Client: The target is a bacterial HD domain-containing protein, possibly just one domain of it. Where does my 75-residue minibinder sit on it?

Target sequence: MTDNGIITPDLIRVIQQGYAINWNGIHGISHFQRVRENGLKLSGLTGANPSVVELFAFFHDSKRINDAGDPGHGSRAAEFVRKLNGSAFFLERDELELLAFACEHHTDGLTEGDITVQTCWDSDRLDLWRASIWPDRDRMCTEAARSEELIRWASSRIRLQSPG

Starting binder: NVEDMSLEELLEEVREKKQAFEKYMEEHPGDIEGQSIYLYKFIEAHRNALERAMEEGDDELADKLFDEAYDFLGL

Backbone model:
């Protein structure tokens, strides 16, 4: 996995400090890390901007207030991204707009857009098995993410939890 | 015992666990730990039904289960 250094311990601590639900839950740190890994693999195939893809992994669900339908969490994530740019991390203006857009709309079922935004969304959709939902190739944005082999690879890294 | 349950019974478990989770979130919006218990019970019931549908080759049902969880969990 390529590590470009943009996900720092300080960034993770800032995100964790504001995290409202279970950090070790279904949408928490393990999900962020798998989405990052998915995204870096995909970005090598799609040509997406890996800095945006990595940041999306940690920001997209960072402002959830519950583990079910939370319709505002994408907008709150986009706002959070804009607030922290220039302190916890740095992106150029065009990169920041891609990141904020990807976060804001990541649950809208969209498939069209900039290749970096598409790669962000696919990196998240490849982690659906965490919720017992097998990723649907017809809902993927990029040809790379429609690969059965890639879907199986992404899903194999998930450890399912029991309630009690 | 899941192995002894019919597909219809497994689907009823999904509906019951979804309703219980919805009710708990409505009644206890600040209890994240408690909500998590109900979340994972729903996920377990959904997985059991989905696996059975796939074992029986019922692709239409598997797609419906996918859509239900996808929409319900805001994914």
């Amino acid at each position: 996995m390529t590590d470009n250094g943009i996900i720092t311990p300080d960034l993770i601590r800032v995100i964790q400090q504001g995290y409202a639900i279970n950090w070790n839950g279904i949408h928490g740190i393990s999900h962020f890390q798998r989405v990052r890994e998915n995204g870096l693999k995909l970005s090598g195939l799609t040509g997406a901007n890996p800095s945006v893809v990595e940041l999306f992994a940690f920001f997209h669900d960072s402002k959830r207030i519950n583990d079910a339908g939370d319709p505002g969490h994408g907008s709150r994530a986009a706002e959070f991204v804009r607030k922290l740019n220039g302190s916890a991390f740095f992106l150029e203006r065009d990169e920041l707009e891609l990141l904020a857009f990807a976060c804001e709309h990541h649950t809208d079922g969209l498939t069209e857009g900039d290749i970096t935004v598409q790669t962000c969304w696919d990196s998240d959709r490849l982690d659906l098995w965490r919720a017992s939902i097998w990723p649907d190739r017809d809902r993927m944005c990029t040809e790379a993410a429609r690969s059965e082999e890639l879907i199986r690879w992404a899903s194999s890294r998930i450890r399912l939890q029991s309630p009690g | 015992n899941v192995e002894d349950m019919s597909l219809e019974e497994l689907l009823e478990e999904v509906r019951e666990k979804k309703q219980a989770f919805e009710k708990y979130m409505e009644e206890h919006p600040g209890d994240i730990e408690g909500q998590s218990i109900y979340l994972y019970k729903f996920i377990e019931a959904h997985r059991n039904a989905l696996e059975r549908a796939m074992e029986e080759g019922d692709d239409e049902l598997a797609d419906k289960l996918f859509d239900e969880a996808y929409d319900f969990l805001g994914l």

Consultant: It covers the target's loops around I21 to H27 and R64 to G69, the stretch from L128 to R139, and the tail near P163, mainly using its second and third helices. All structures and binding effects here are computed by a model, not measured. Each candidate is made from the best design so far, the reference, and compared with it.

Client: What does E13V do in the binder's first helix?

Consultant: Computed binding stays about the same, so the edit is left out. Neither the charged glutamate nor the hydrophobic valine makes lasting contact with the target.

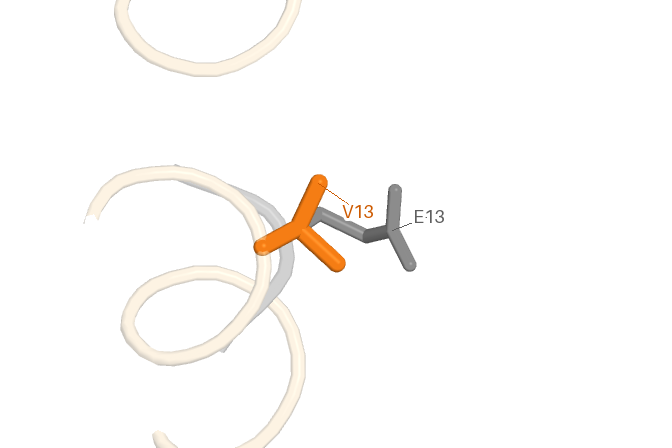
E13V, with the old side chain gray and the new one orange; target residues, blue in close-ups, are too distant to appear here. In every panel, a dashed line is a polar contact in that particular model; the text goes by what most predictions agree on, which may be fewer bonds.

Client: And I43L, in the second helix?

Consultant: It ranks better and becomes the reference. Leucine rests against the target's A131 as isoleucine does, and its backbone adds a hydrogen bond to the target's S132. The binder's H46 also bonds to the S132 backbone, although binder Y40 loses its bond to the backbone of target I26. Moving the side chain's branch outward may let the helix settle more comfortably.

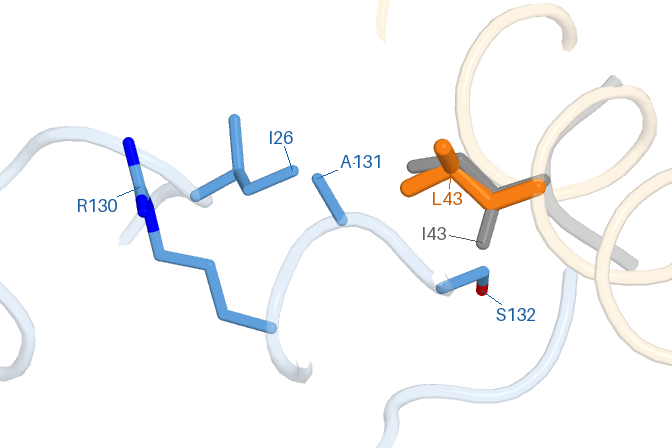
I43L beside the target's I26, R130, A131 and S132.

Client: How about L73V, at the end of the third helix?

Consultant: The modelled interaction gets far weaker, and L73 stays. The backbone hydrogen bond at this position switches from the target's R64 to its H27, and the binder's L43 and H46 lose their bonds to target S132. Valine is shorter and branches next to the backbone, which may seat this helix end differently.

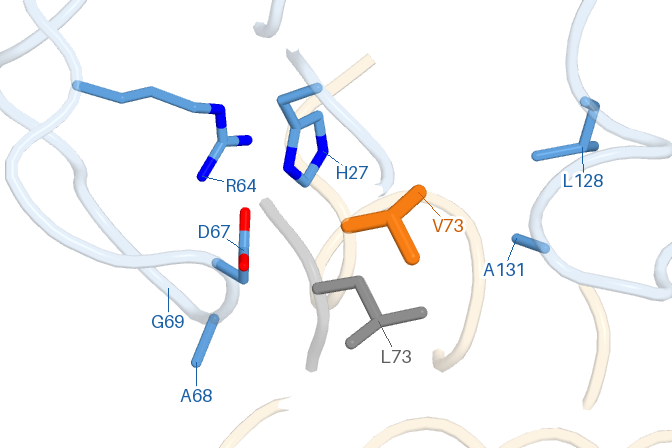
L73V among target residues including H27, R64 and A131.

Client: What happens with S36E, in the second helix?

Consultant: This edit is computed to be favorable and is carried forward. Serine only grazes the target's N22 and D67, whereas glutamate lies against N22 and hydrogen-bonds to it. Binder M25 also gains contact with target N66, and binder H46 with target I133. The longer reach apparently outweighs both the like charge of nearby target D67 and the loss of the bonds to target S132.

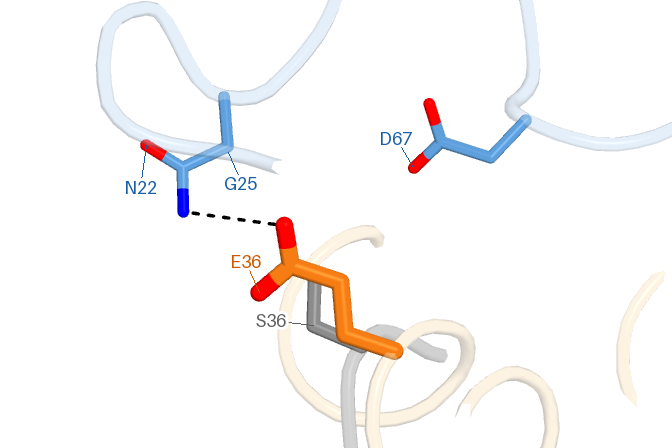
S36E with the target's N22, G25 and D67.

Client: And F72L, in the third helix?

Consultant: Computed binding goes down, so F72 remains. The backbone hydrogen bond to the target's G69 survives. Elsewhere, binder L39 leaves target I26, and target I133 trades contact with binder H46 for binder A69. The ring may help hold the binder's helices in position, an indirect effect.

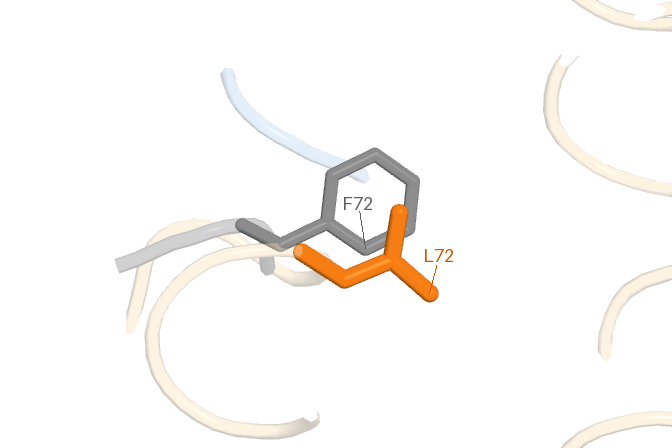
F72L, with no target residue near enough to be drawn.

Client: What about Y40V, in the second helix?

Consultant: The candidate ranks far worse and is dropped. Tyrosine lies along the target's Q161 and P163 and hydrogen-bonds to Q161. Valine still touches that tail, including S162, but its side chain cannot form the bond, and binder L39 loses target I26. Both the ring's size and its hydroxyl may matter.

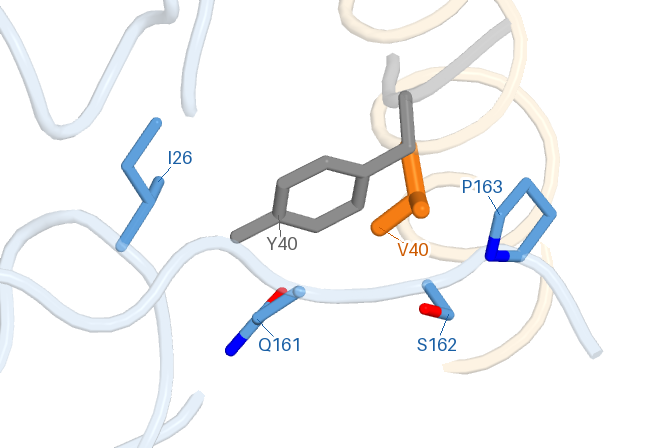
Y40V with the target's I26, Q161, S162 and P163.

Client: How does F21Y fare in the first helix?

Consultant: It ranks about level with the reference, which keeps F21. Either ring leans on the target's A68, and the added hydroxyl finds no steady partner.

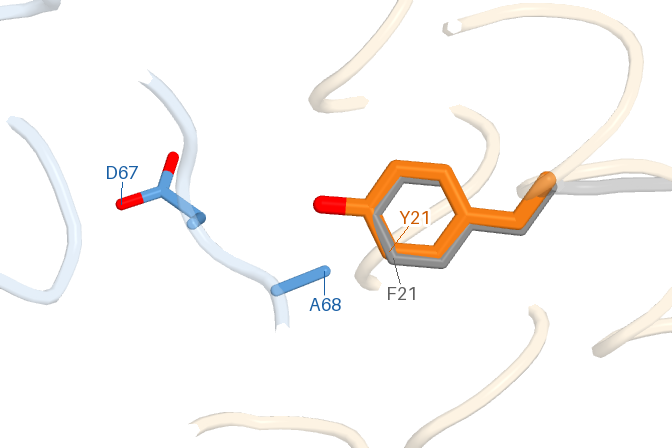
F21Y near the target's D67 and A68.

Client: What does L73R do?

Consultant: By the model, this candidate is far less likely to bind, and it is set aside. Arginine loses the backbone bond to the target's R64 and holds no stable contact. The whole binder shifts, with its M25, I32 and E36 no longer resting on the target's A68, I21 and N22, respectively. A long, charged side chain seems not to fit where leucine sits.

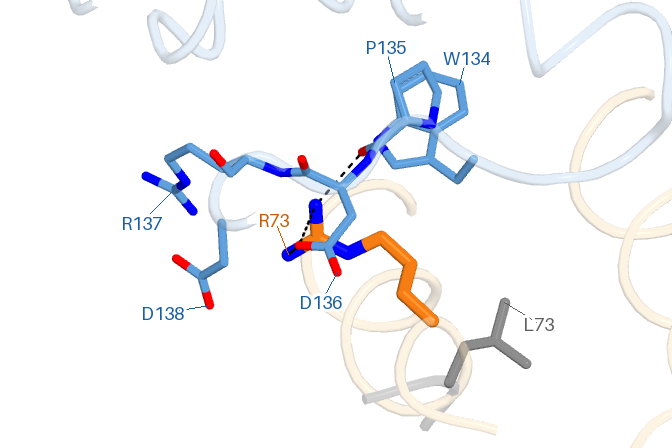
L73R, with the old binder laid onto the new pose, near the target's W134 to D138.

Client: And L75W, in the binder's terminal loop?

Consultant: That is computed to be strongly unfavorable, so leucine stays. Tryptophan keeps the contact with the target's L128, but binder Y40 loses its bond to target Q161, and binder K41 parts from target P163. The bulky ring may nudge the binder away from the target's tail.

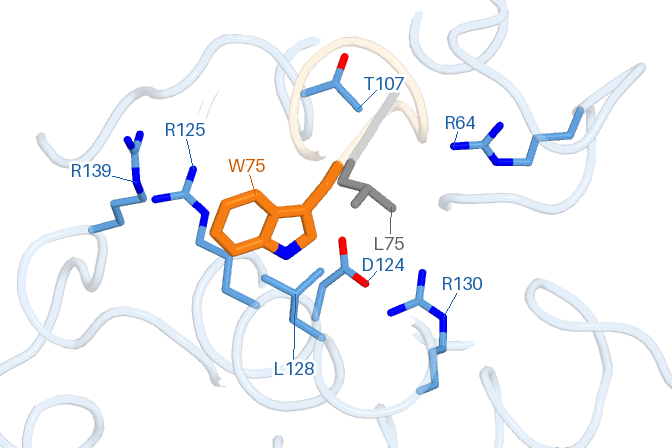
L75W among target residues including D124, R125 and L128.

Client: What about L73I?

Consultant: It ranks worse and is not kept. Isoleucine preserves the backbone bond to the target's R64 and adds contact with its H27 and A131, while binder L39 loses target I26. Extra contacts need not mean a better fit. As with valine, branching next to the backbone may suit this helix end poorly.

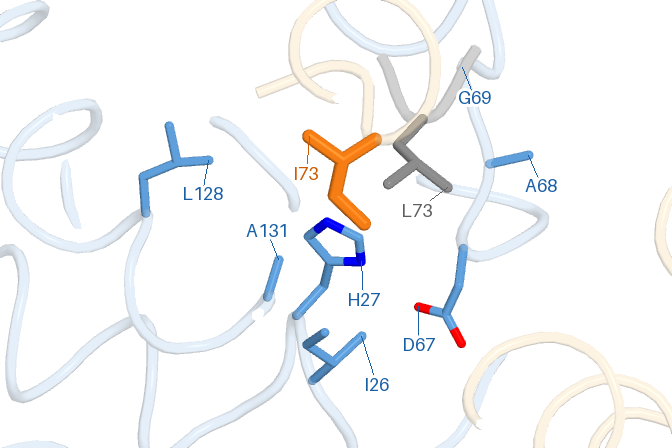
L73I with target residues including I26, H27 and A131.

Client: How does E36N compare?

Consultant: Computed binding drops sharply, and E36 is retained. Asparagine, like the original serine, only brushes the target's N22 and D67, and the hydrogen bond is gone. Contacts with the target's I26, L128 and P163 are lost elsewhere too. Polarity alone seems insufficient without glutamate's reach or charge.

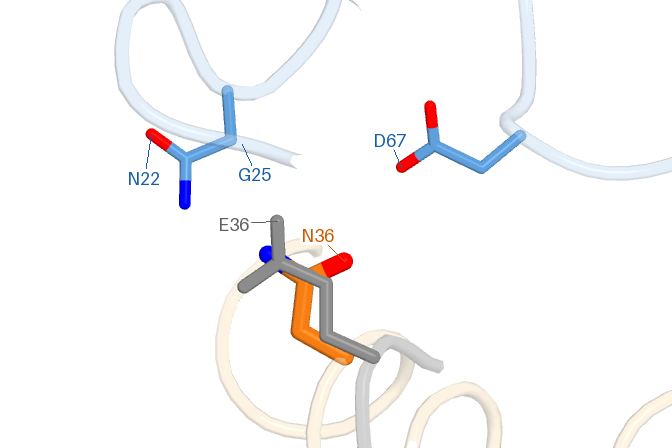
E36N beside the target's N22, G25 and D67.

Client: And L75Y?

Consultant: The modelled interaction becomes much weaker, leaving the reference as it is. Tyrosine keeps contact with the target's L128, reaches its D124 and R125, and hydrogen-bonds to D124 and R130. However, binder F66 loses target L128 and D136, and binder H46 loses target I133. Together with tryptophan, this suggests that a large ring here is accommodated at the expense of the surrounding interface.

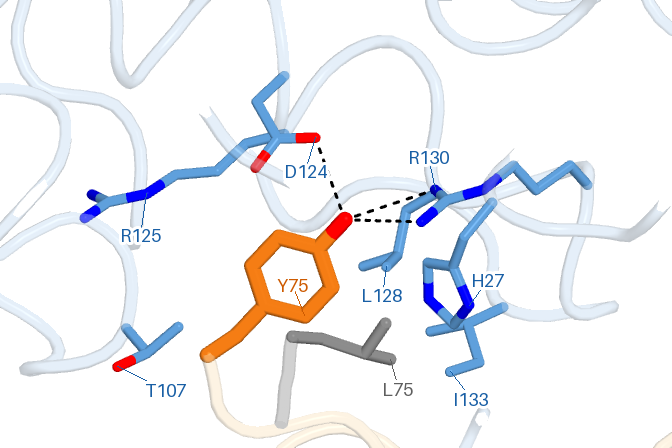
L75Y among target residues including D124, R125, L128 and R130.

Client: What comes of L43Y?

Consultant: This candidate ranks far worse, so L43 stays. Tyrosine keeps the target's A131 and extends to its I26, but binder L39 loses I26, and binder Y40 loses its bond to target Q161. The larger ring may displace its neighbor rather than fill empty space.

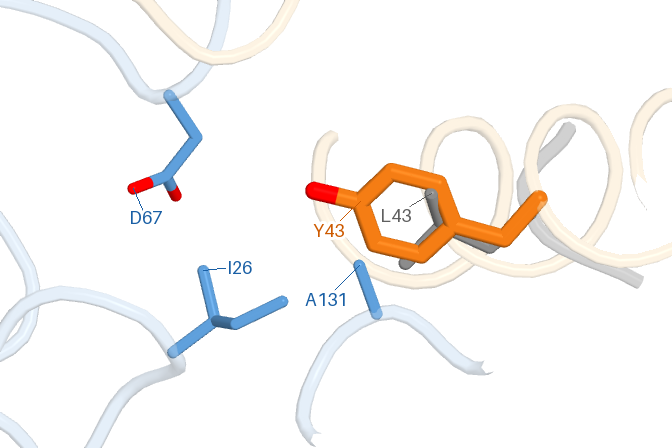
L43Y with the target's I26, D67 and A131.

Client: What about F66Y, in the third helix?

Consultant: Computed binding goes up, making this the new reference. The ring stays against the target's I133 and D136, gives up L128 and R139, and now hydrogen-bonds to the backbone of target W134. Binder D63 also gains a salt bridge with target R139, though it comes near the like-charged D136. The hydroxyl plausibly anchors a ring that is already well placed.

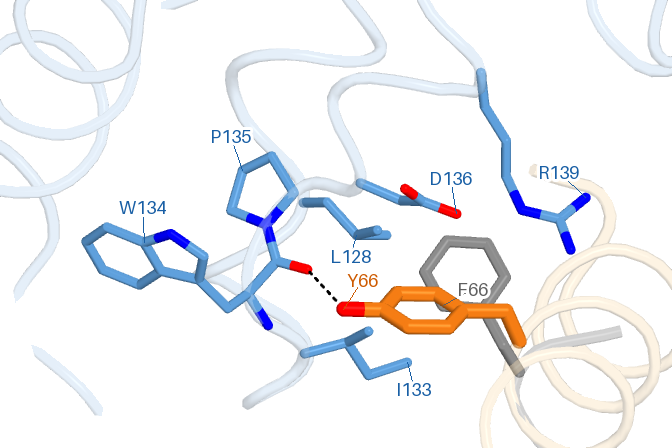
F66Y with target residues including I133, W134, D136 and R139.

Client: And N1S, at the binder's amino terminus?

Consultant: The ranking is essentially unchanged, and N1 stays. Neither residue engages the target steadily. The salt bridge from binder D63 to target R139 disappears, for no reason evident in the contacts.

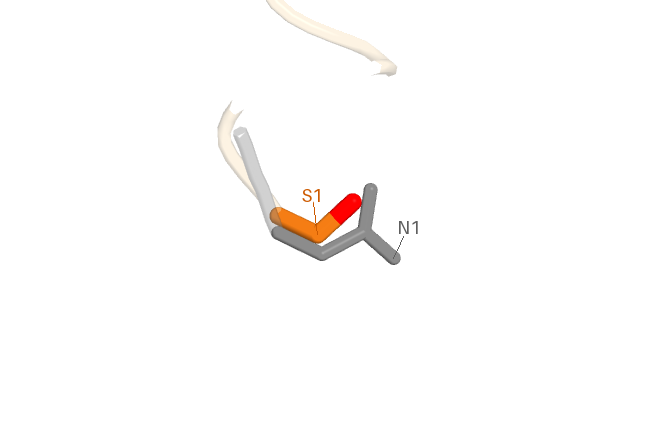
N1S, with no target residue close enough to show.

Client: What does Y70F do in the third helix?

Consultant: The modelled interaction is about as strong as before, so the reference keeps Y70. Phenylalanine retains the target's L128 but loses its R139, and binder Y66 moves its hydrogen bond from the backbone of target W134 to that of D136. The hydroxyl at position 70 appears dispensable.

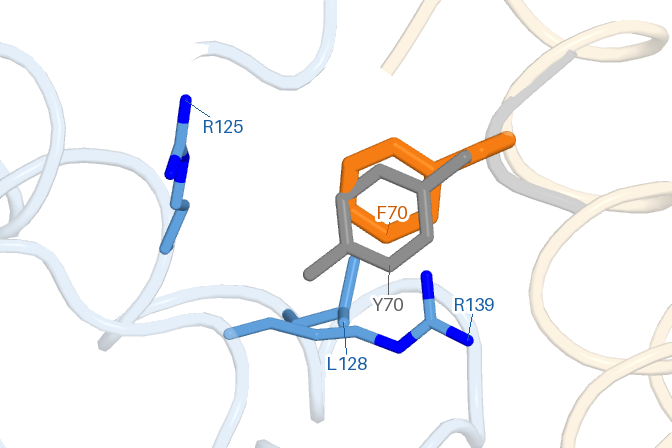
Y70F near the target's R125, L128 and R139.

Client: How about F21L?

Consultant: By the model, it is about as likely to bind, and it is not adopted. Leucine gives up the ring's contact with the target's A68, which suggests that this contact contributes little.

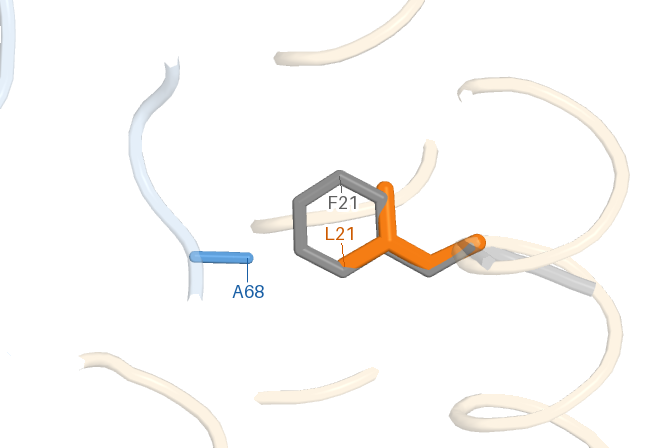
F21L beside the target's A68.

Client: And R47W, in the second helix?

Consultant: The edit is computed to be unfavorable, so R47 remains. Both side chains lie against the target's W129 and S132, and the contacts do not explain the difference. A flexible, charged side chain may suit this spot better than a rigid ring.

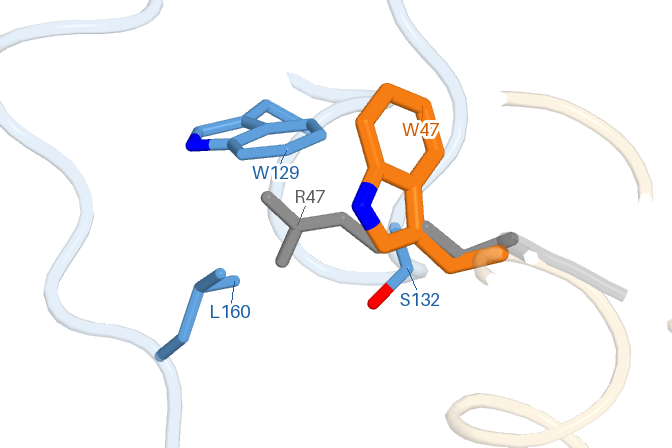
R47W with the target's W129, S132 and L160.

Client: What about H46Y, in the same helix?

Consultant: It ranks worse, and H46 is kept. Tyrosine touches the target's I133 as histidine does, but binder R47 loses target W129, and binder D63 loses its salt bridge with target R139. The bigger ring may disturb the fit around it.

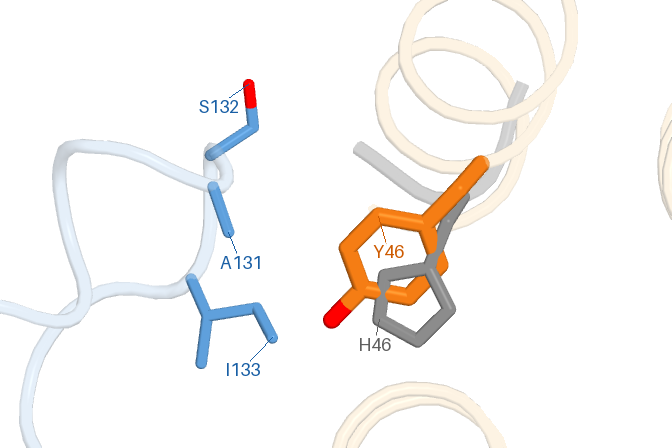
H46Y beside the target's A131, S132 and I133.

Client: Which design comes out best overall?

Consultant: The one carrying I43L, S36E and F66Y. It ranks far better than the start, and its interface is predicted with confidence.

Final binder: NVEDMSLEELLEEVREKKQAFEKYMEEHPGDIEGQEIYLYKFLEAHRNALERAMEEGDDELADKLYDEAYDFLGL

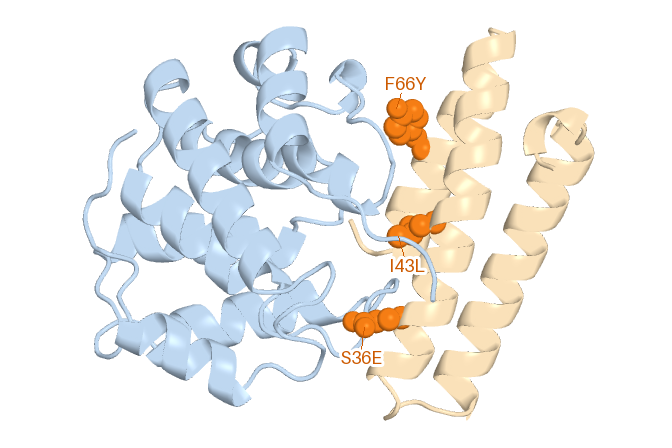
The final complex, with the target pale blue, the binder pale orange and the changed side chains E36, L43 and Y66 as orange spheres.

Client: So what does this target want from a binder?

Consultant: The predictions favor closely fitted hydrophobic side chains supported by well-placed hydrogen bonds. On the binder's second helix, that means glutamate at 36 reaching target N22, tyrosine at 40 along target Q161 and P163, and leucine at 43 on target A131. On the third helix, they favor tyrosine at 66 bonding to the backbone of target W134, with the binder's D63 and D67 pairing with target R139. At the chain's end they prefer phenylalanine at 72, leucine at 73 by target R64, and leucine at 75 on target L128. Binder positions 1, 13, 21 and 70 tolerate the edits tried.

The predictions disfavor larger rings at 43, 46, 47 and 75, smaller side chains at 36, 40 and 72, and valine, isoleucine or arginine at 73. Several of these edits cost the contact between binder L39 and target I26, so a new contact is best judged by what it displaces elsewhere.